Side-chain replacements in a nanobody against stage 0 sporulation protein F

The target was stage 0 sporulation protein F from Bacilli: MKRLLIVDDQQGIRLLLNEVLKKEGYITYLAANGSEALKYADEQEMDCVLLDMKIPGMDGIEILRRLKKKFPKLPVFMMTAYGELDVVQEALELGAIRYFTKPFDIFEVRDEVNKALQV

The starting binder was a nanobody (VHH): DVQLVESGGGLVQAGGSLRLSCAASGFTVDDYIMYWGRQAPGKGREWVSGILKRSDSEAYASSVKGRFTISRDNAKNTLYLQMNNLKPEDTALYYCARDKEKGMIGEEYWGQGTQVTVSS

Here is the predicted structure of the unmutated complex.
């Protein structure tokens, strides 16, 4: 059974993604900030991370950097707002699989997570 | 063209119930992700609940889970929030919202809101 970490400070996005991904059979972990995200990743072997670019307190790029340093093969998807495309190249260079621009299709995200974890 | 008109707010005693309505025009509520949010005095807007018909999913903030129920009536093109066991901390201006693009989360259209005041 695969473990997903969802990191987004916007409660609505976090909770709706949780409901959709739980129905796919994943075990989900929800973090509203970088400290919670890194704690969950240290305590459990995650199979995938959905990571918001903007998180209060710690930049999503910094969270990605720390996750990839410790877990180089961990698939990480970034969620970003329009106007942040200048940092997207940095995320891809750090090893993010891809990004989803807000607003995004929640079912497209589900399908891409399914592909990444079943391939 | 797109309108969201909230109603059903008012003054209620702690422990009481209210049902909020959001009459939608210019679109069909069942085609969109629909939300309720609220803003208490001196605080930022808080997400309360959302409903996603395509996956038959509903989500609730932890502060309201078990007490509030989101629903829709397609015949009336209306979104509802049933609020039970109300507490003074539920006092807020309650807003209805729709995603800006069908099925896309992260940007919303918000209504003007309806006031809920819970007295102790």
């Amino acid at each position: 059974m695969k473990r997903l970490l969802i990191v987004d400070d916007q409660q609505g996005i976090r909770l709706l993604l949780n409901e959709v991904l739980k129905k796919e059979g994943y075990i989900t972990y929800l973090a509203a900030n970088g400290s919670e995200a890194l704690k969950y990743a240290d305590e459990q072997e995650m199979d995938c991370v959905l990571l918001d670019m903007k998180i209060p307190g710690m930049d999503g790029i910094e969270i990605l950097r720390r996750l990839k340093k410790k877990f180089p093969k961990l698939p990480v998807f970034m969620m970003t707002a329009y106007g942040e495309l200048d940092v997207v190249q940095e995320a891809l260079e750090l090893g993010a699989i891809r990004y989803f621009t807000k607003p995004f299709d929640i079912f497209e995200v589900r399908d891409e997570v399914n592909k990444a974890l079943q391939v | 063209d797109v309108q969201l008109v909230e109603s059903g707010g008012g003054l209620v005693q702690a422990g009481g119930s209210l049902r909020l309505s959001c009459a939608a025009s210019g679109f069909t509520v069942d085609d969109y992700i629909m939300y309720w949010g609220r803003q208490a005095p001196g605080k930022g807007r808080e997400w309360v609940s959302g409903i996603l018909k395509r996956s038959d999913s509903e989500a609730y903030a932890s502060s309201v889970k078990g007490r509030f129920t989101i629903s829709r009536d397609n015949a009336k093109n209306t979104l509802y929030l049933q609020m039970n066991n109300l507490k003074p901390e539920d006092t807020a201006l309650y807003y209805c919202a729709r995603d800006k693009e069908k099925g896309m989360i992260g940007e919303e259209y918000w209504g003007q809101g309806t006031q809920v005041t819970v007295s102790s």

The site comprised helical target residues between Q11 and K23, the loop residues P103, F104 and D105, and the helical I106 and F107. Numbering is sequential along each chain and follows no antibody scheme. All structures and binding effects described here were computed, not measured.

Trial 1 made the replacement E58A in the binder's CDR2, where the glutamate had only grazed target E19. Predicted affinity was essentially unchanged, and the starting design was retained. The alanine also grazed E19, while binder L52 gained contact with target V20 and binder G103 formed a backbone hydrogen bond with target I106, to no evident benefit.

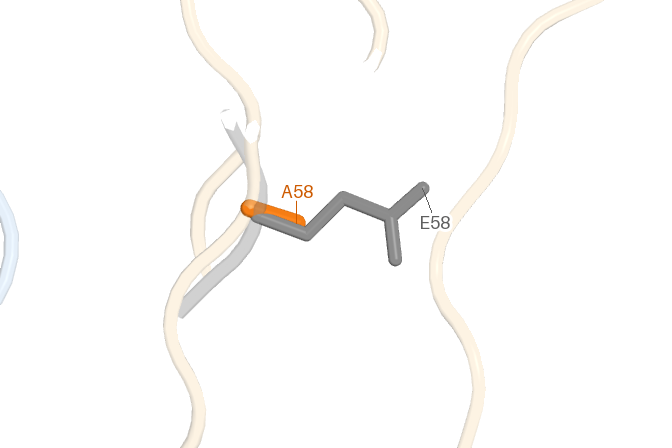
E58A is shown with the old side chain in gray and the new in orange; target residues, blue in other close-ups, are too distant to be drawn. Only one of the repeated predictions is pictured each time, with dashes for its possible hydrogen bonds; the text counts only contacts that most of the models share.

Trial 2 tested D56K in CDR2, where the aspartate had been joined to target K23 by a backbone hydrogen bond. The predicted loss was large. The variant could not be placed reliably, but exchanging a negative charge for a positive one beside a lysine plausibly introduced repulsion.

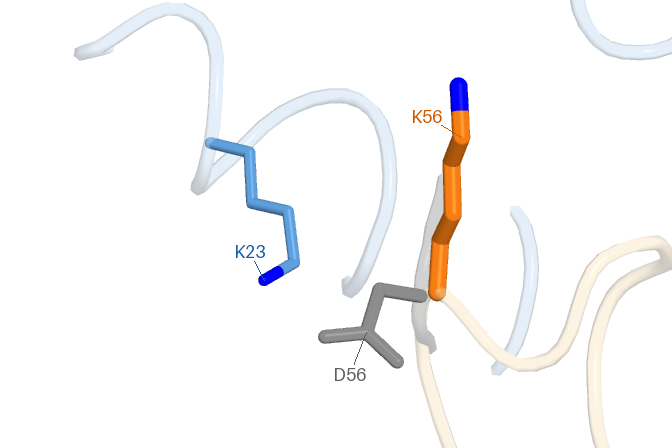
D56K is shown with target K23.

Trial 3 made I105W in CDR3. The isoleucine had rested against target I13, F104 and I106, its backbone hydrogen-bonded to that of F104. By the model, the variant was less likely to bind. Its position on the target was uncertain; the indole may have been too bulky for this hydrophobic patch.

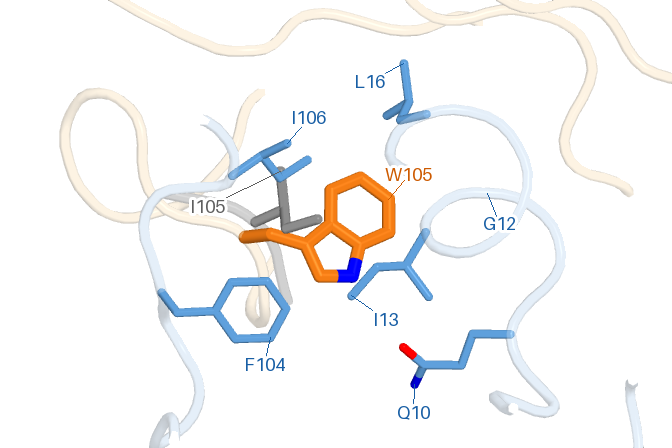
I105W is shown among target Q10, G12, I13, L16, F104 and I106.

Trial 4 tested M104L in CDR3, where the methionine had lain along target P103, F104 and D105. Predicted affinity was much lower, and no dependable structure emerged. Leucine is also hydrophobic, so the likely difficulty was shape: a branched side chain may not follow the loop as flexible methionine can.

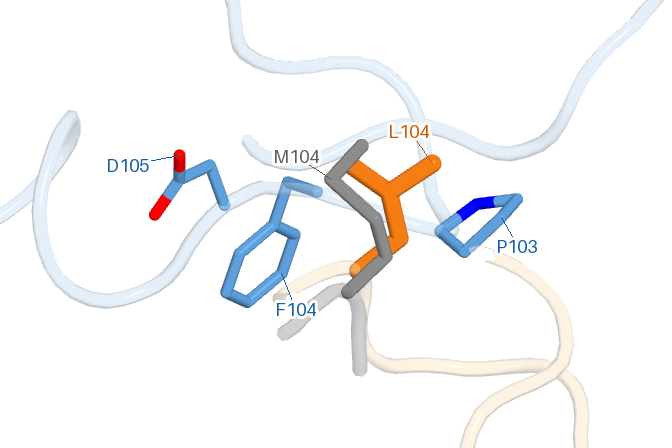
M104L is shown against target P103, F104 and D105.

Trial 5 made R54E in CDR2. The arginine had touched target F107 and lain close to target R110. The replacement was computed to be favorable, and the variant became the best design so far. The glutamate made no persistent contact, which suggested that relief of repulsion between the two arginines outweighed the lost packing.

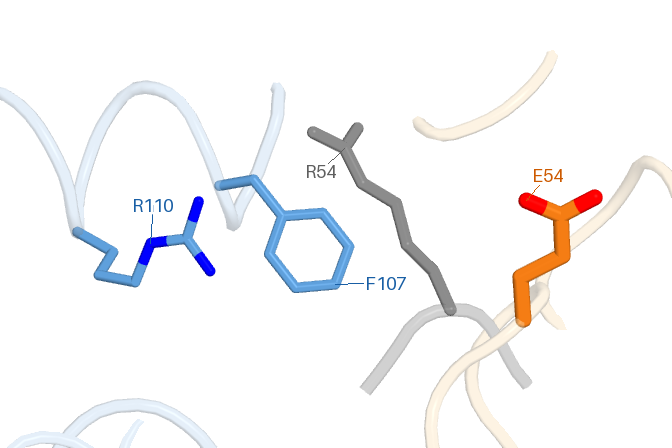
R54E is shown with target F107 and R110.

Trial 6 repeated E58A, now alongside R54E, with binder E58 again at the fringe of target E19. Predicted affinity was higher, and the replacement was carried forward. The alanine remained marginal. As in trial 1, binder L52 met target V20 and binder G103 bonded to the backbone of target I106, but binder K53 now also gained contact with target F107. Removing an acid near E19 may have mattered more once CDR2 was more negatively charged.

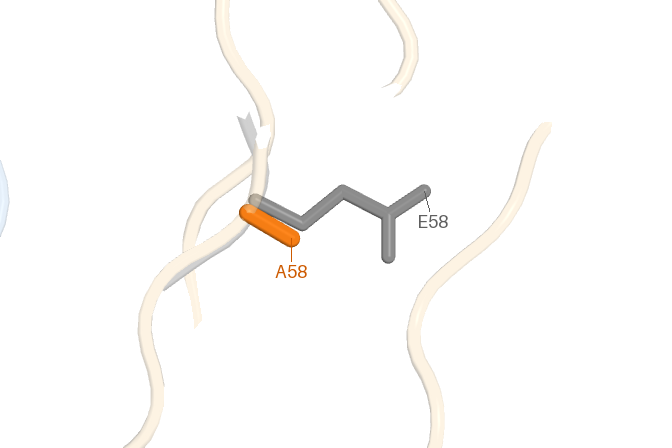
E58A is shown with no target residue near enough to be drawn.

Trial 7 tested G103Y in CDR3, at the glycine whose backbone bonded to that of target I106. The result was a predicted loss. The tyrosine kept the bond and reached target F107, but binder K53 lost its contact with that ring, so the new side chain may have displaced a more useful interaction.

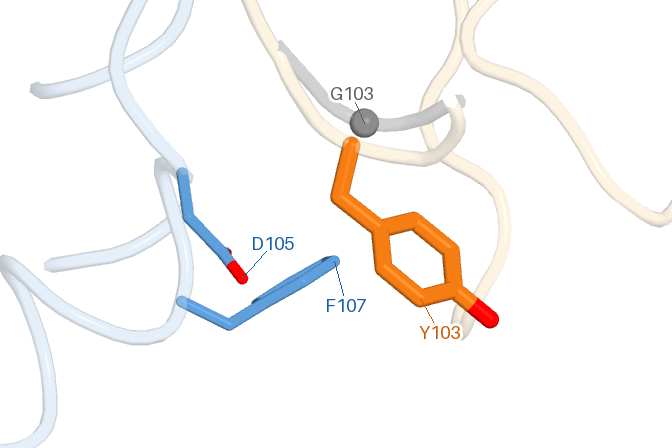
G103Y is shown with target D105 and F107.

Trial 8 made L52V, shortening a CDR2 side chain that had rested on target V20. The change was computed to be unfavorable. The valine touched target V20 and F107, and binder E54 gained contact with F107 and a salt bridge to target R110. Target K23 lost a hydrogen bond with binder S57 and gained a backbone one with binder S55. These contacts did not readily explain the loss.

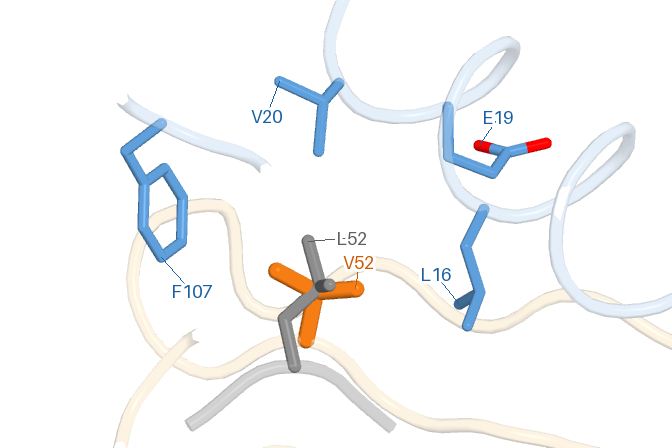
L52V is shown among target L16, E19, V20 and F107.

Trial 9 tested Y35M in CDR1, where the tyrosine had leaned on target L16. Predicted affinity stayed about level, and the replacement was not kept. The methionine had no lasting contact, binder W47 gained one with target Q11, and binder I105 lost one with target I106. The tyrosine's packing apparently contributed little.

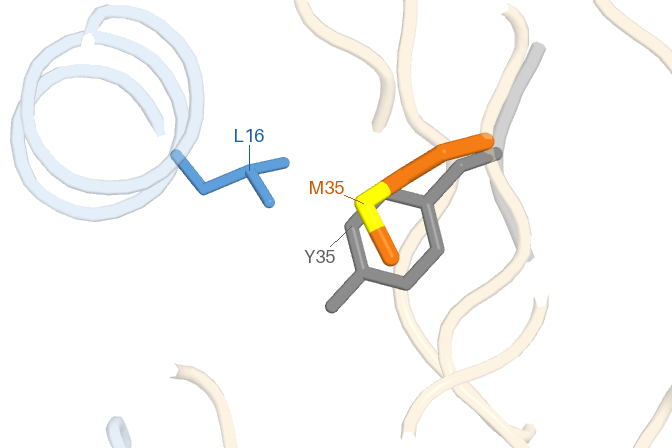
Y35M is shown beside target L16.

Trial 10 made I105F, at the CDR3 isoleucine that sat among target I13, F104 and I106. By the model, this variant was far less likely to bind, and it had no reliable placement. Together with the tryptophan result, this suggested a space suited to a compact aliphatic group. Size alone was not the explanation, since the smaller ring was no better tolerated.

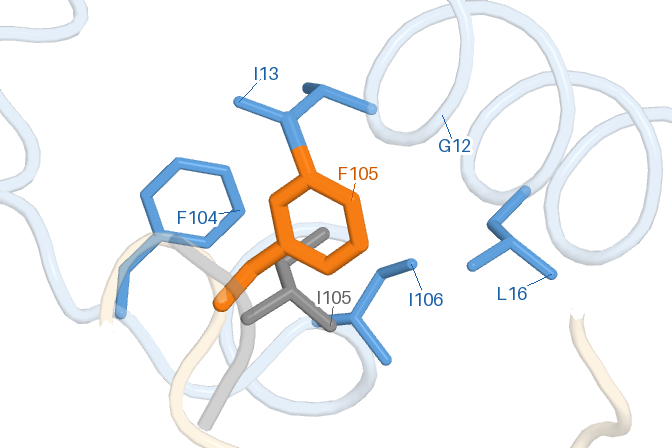
I105F is shown among target G12, I13, L16, F104 and I106.

Trial 11 tested G50F in CDR2, where the glycine had only brushed target L16. Predicted affinity fell sharply. The new contacts could not be established, but there was probably too little room for a phenyl ring between the binder and the target helix.

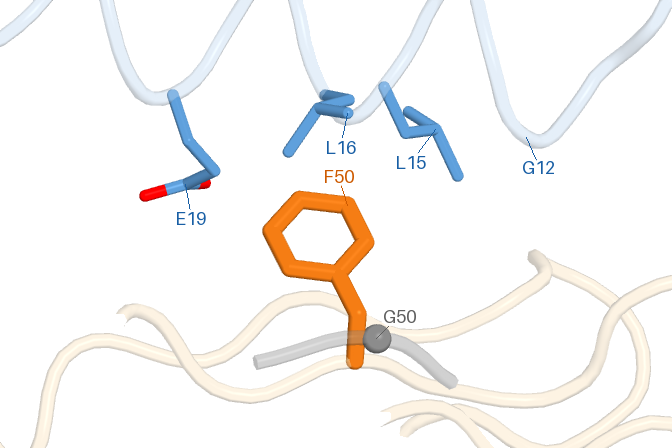
G50F is shown with target G12, L15, L16 and E19.

Trial 12 made M104E, at the binder methionine spanning target P103, F104 and D105. The replacement was computed to be strongly unfavorable, and the arrangement of the complex was left in doubt. A carboxylate would likely suit neither the nonpolar P103 and F104 nor the acidic D105. Since leucine had also fared badly, this position seemed to depend on shape as well as hydrophobicity.

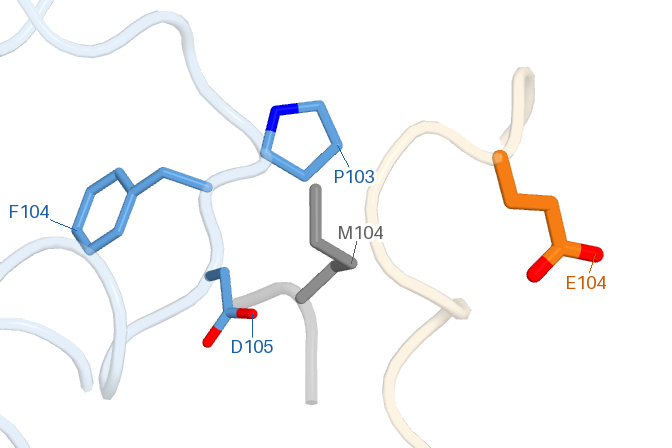
M104E, laid onto the earlier design's pose, is shown with target P103, F104 and D105.

Trial 13 tested G50I, at the binder glycine lying just within reach of target L16. The predicted loss was large, with no trustworthy pose. An aliphatic and an aromatic group had now behaved alike, which pointed to crowding as the probable cause.

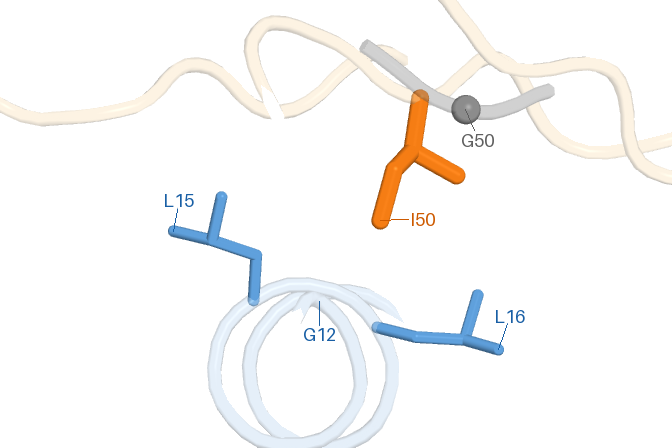
G50I is shown with target G12, L15 and L16.

Trial 14 made A59Y in CDR2, where the alanine's methyl group had met target L15. The model rated the variant much less likely to bind and could not position it with confidence. The methyl group may already have filled the available space, so that tyrosine held the surfaces apart.

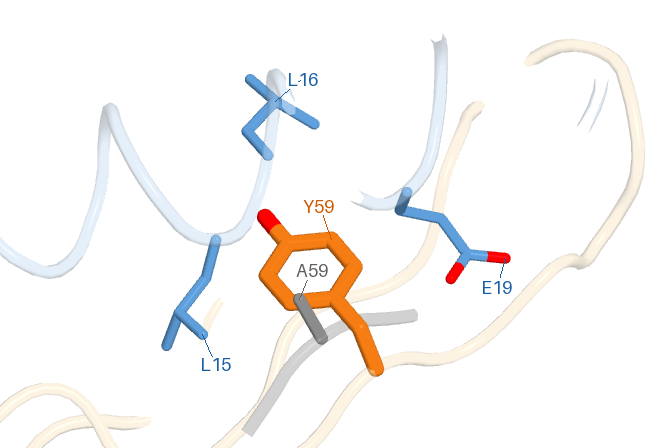
A59Y is shown with target L15, L16 and E19.

Trial 15 tested K53P in CDR2, where the lysine had lain against target F107. There was a predicted gain, and the variant became the best design so far. The proline kept the F107 contact, binder W47 reached target Q11 and binder L52 reached target E19, although binder S57 lost its hydrogen bond to target K23. Proline may have stiffened the loop while offering a nonpolar surface to F107, and it removed another positive charge from the loop facing target R110.

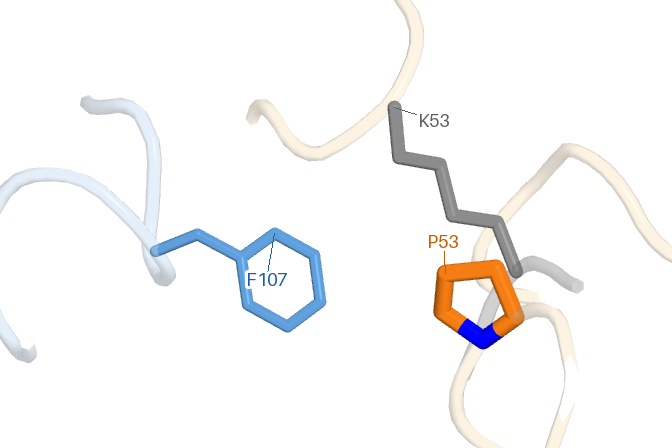
K53P is shown beside target F107.

Trial 16 made Y35S, at the CDR1 tyrosine resting on target L16. The change was computed to be roughly neutral and was not carried forward. Like methionine, serine made no consistent contact, supporting the inference that the ring was dispensable.

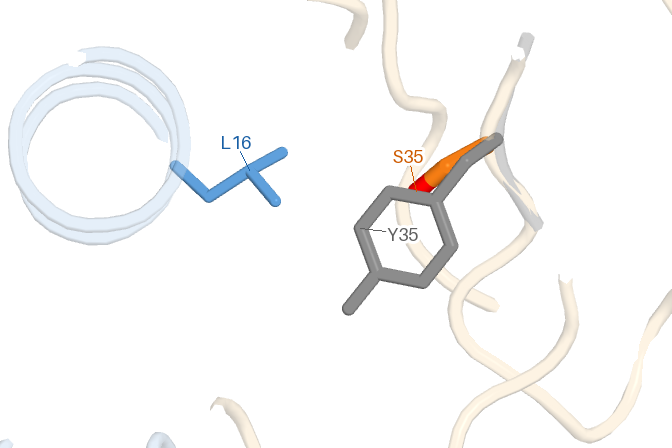
Y35S is shown beside target L16.

The best design overall carried K53P, R54E and E58A: DVQLVESGGGLVQAGGSLRLSCAASGFTVDDYIMYWGRQAPGKGREWVSGILPESDSAAYASSVKGRFTISRDNAKNTLYLQMNNLKPEDTALYYCARDKEKGMIGEEYWGQGTQVTVSS

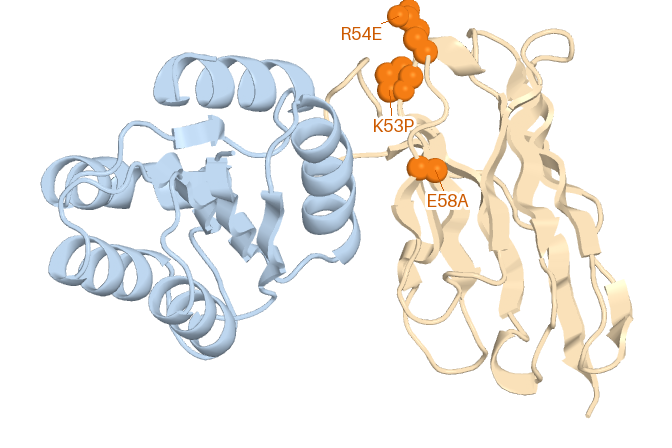
The whole final complex is shown with the target in pale blue, the binder in pale orange and the side chains that differ from the start as orange spheres.

Its predicted affinity was far higher than that of the starting design, although the interface was modelled with only moderate confidence. Binder W47, L52 and A59 lay against the target helix running through Q11 to V20, and binder P53 met target F107. CDR3 covered the target loop, with backbone hydrogen bonds from binder G103 and I105 to target I106 and F104, respectively. Binder W47, S62 (hydrogen-bonded to target Q11) and E107 (against target P103) were never replaced, so their importance was untested.

For this target, the predictions favored a CDR3 with flexible methionine at 104, compact isoleucine at 105 and glycine over tyrosine at 103. In CDR2 they favored small residues at 50 and 59, leucine over valine at 52, proline at 53, acidic over basic residues at 54 and 56, and alanine at 58 once E54 was present. Binder position 35 was tolerant. They disfavored aromatic rings at binder 105, leucine or glutamate at binder 104, added bulk against target L15 and L16, and positive charge near target K23 or R110.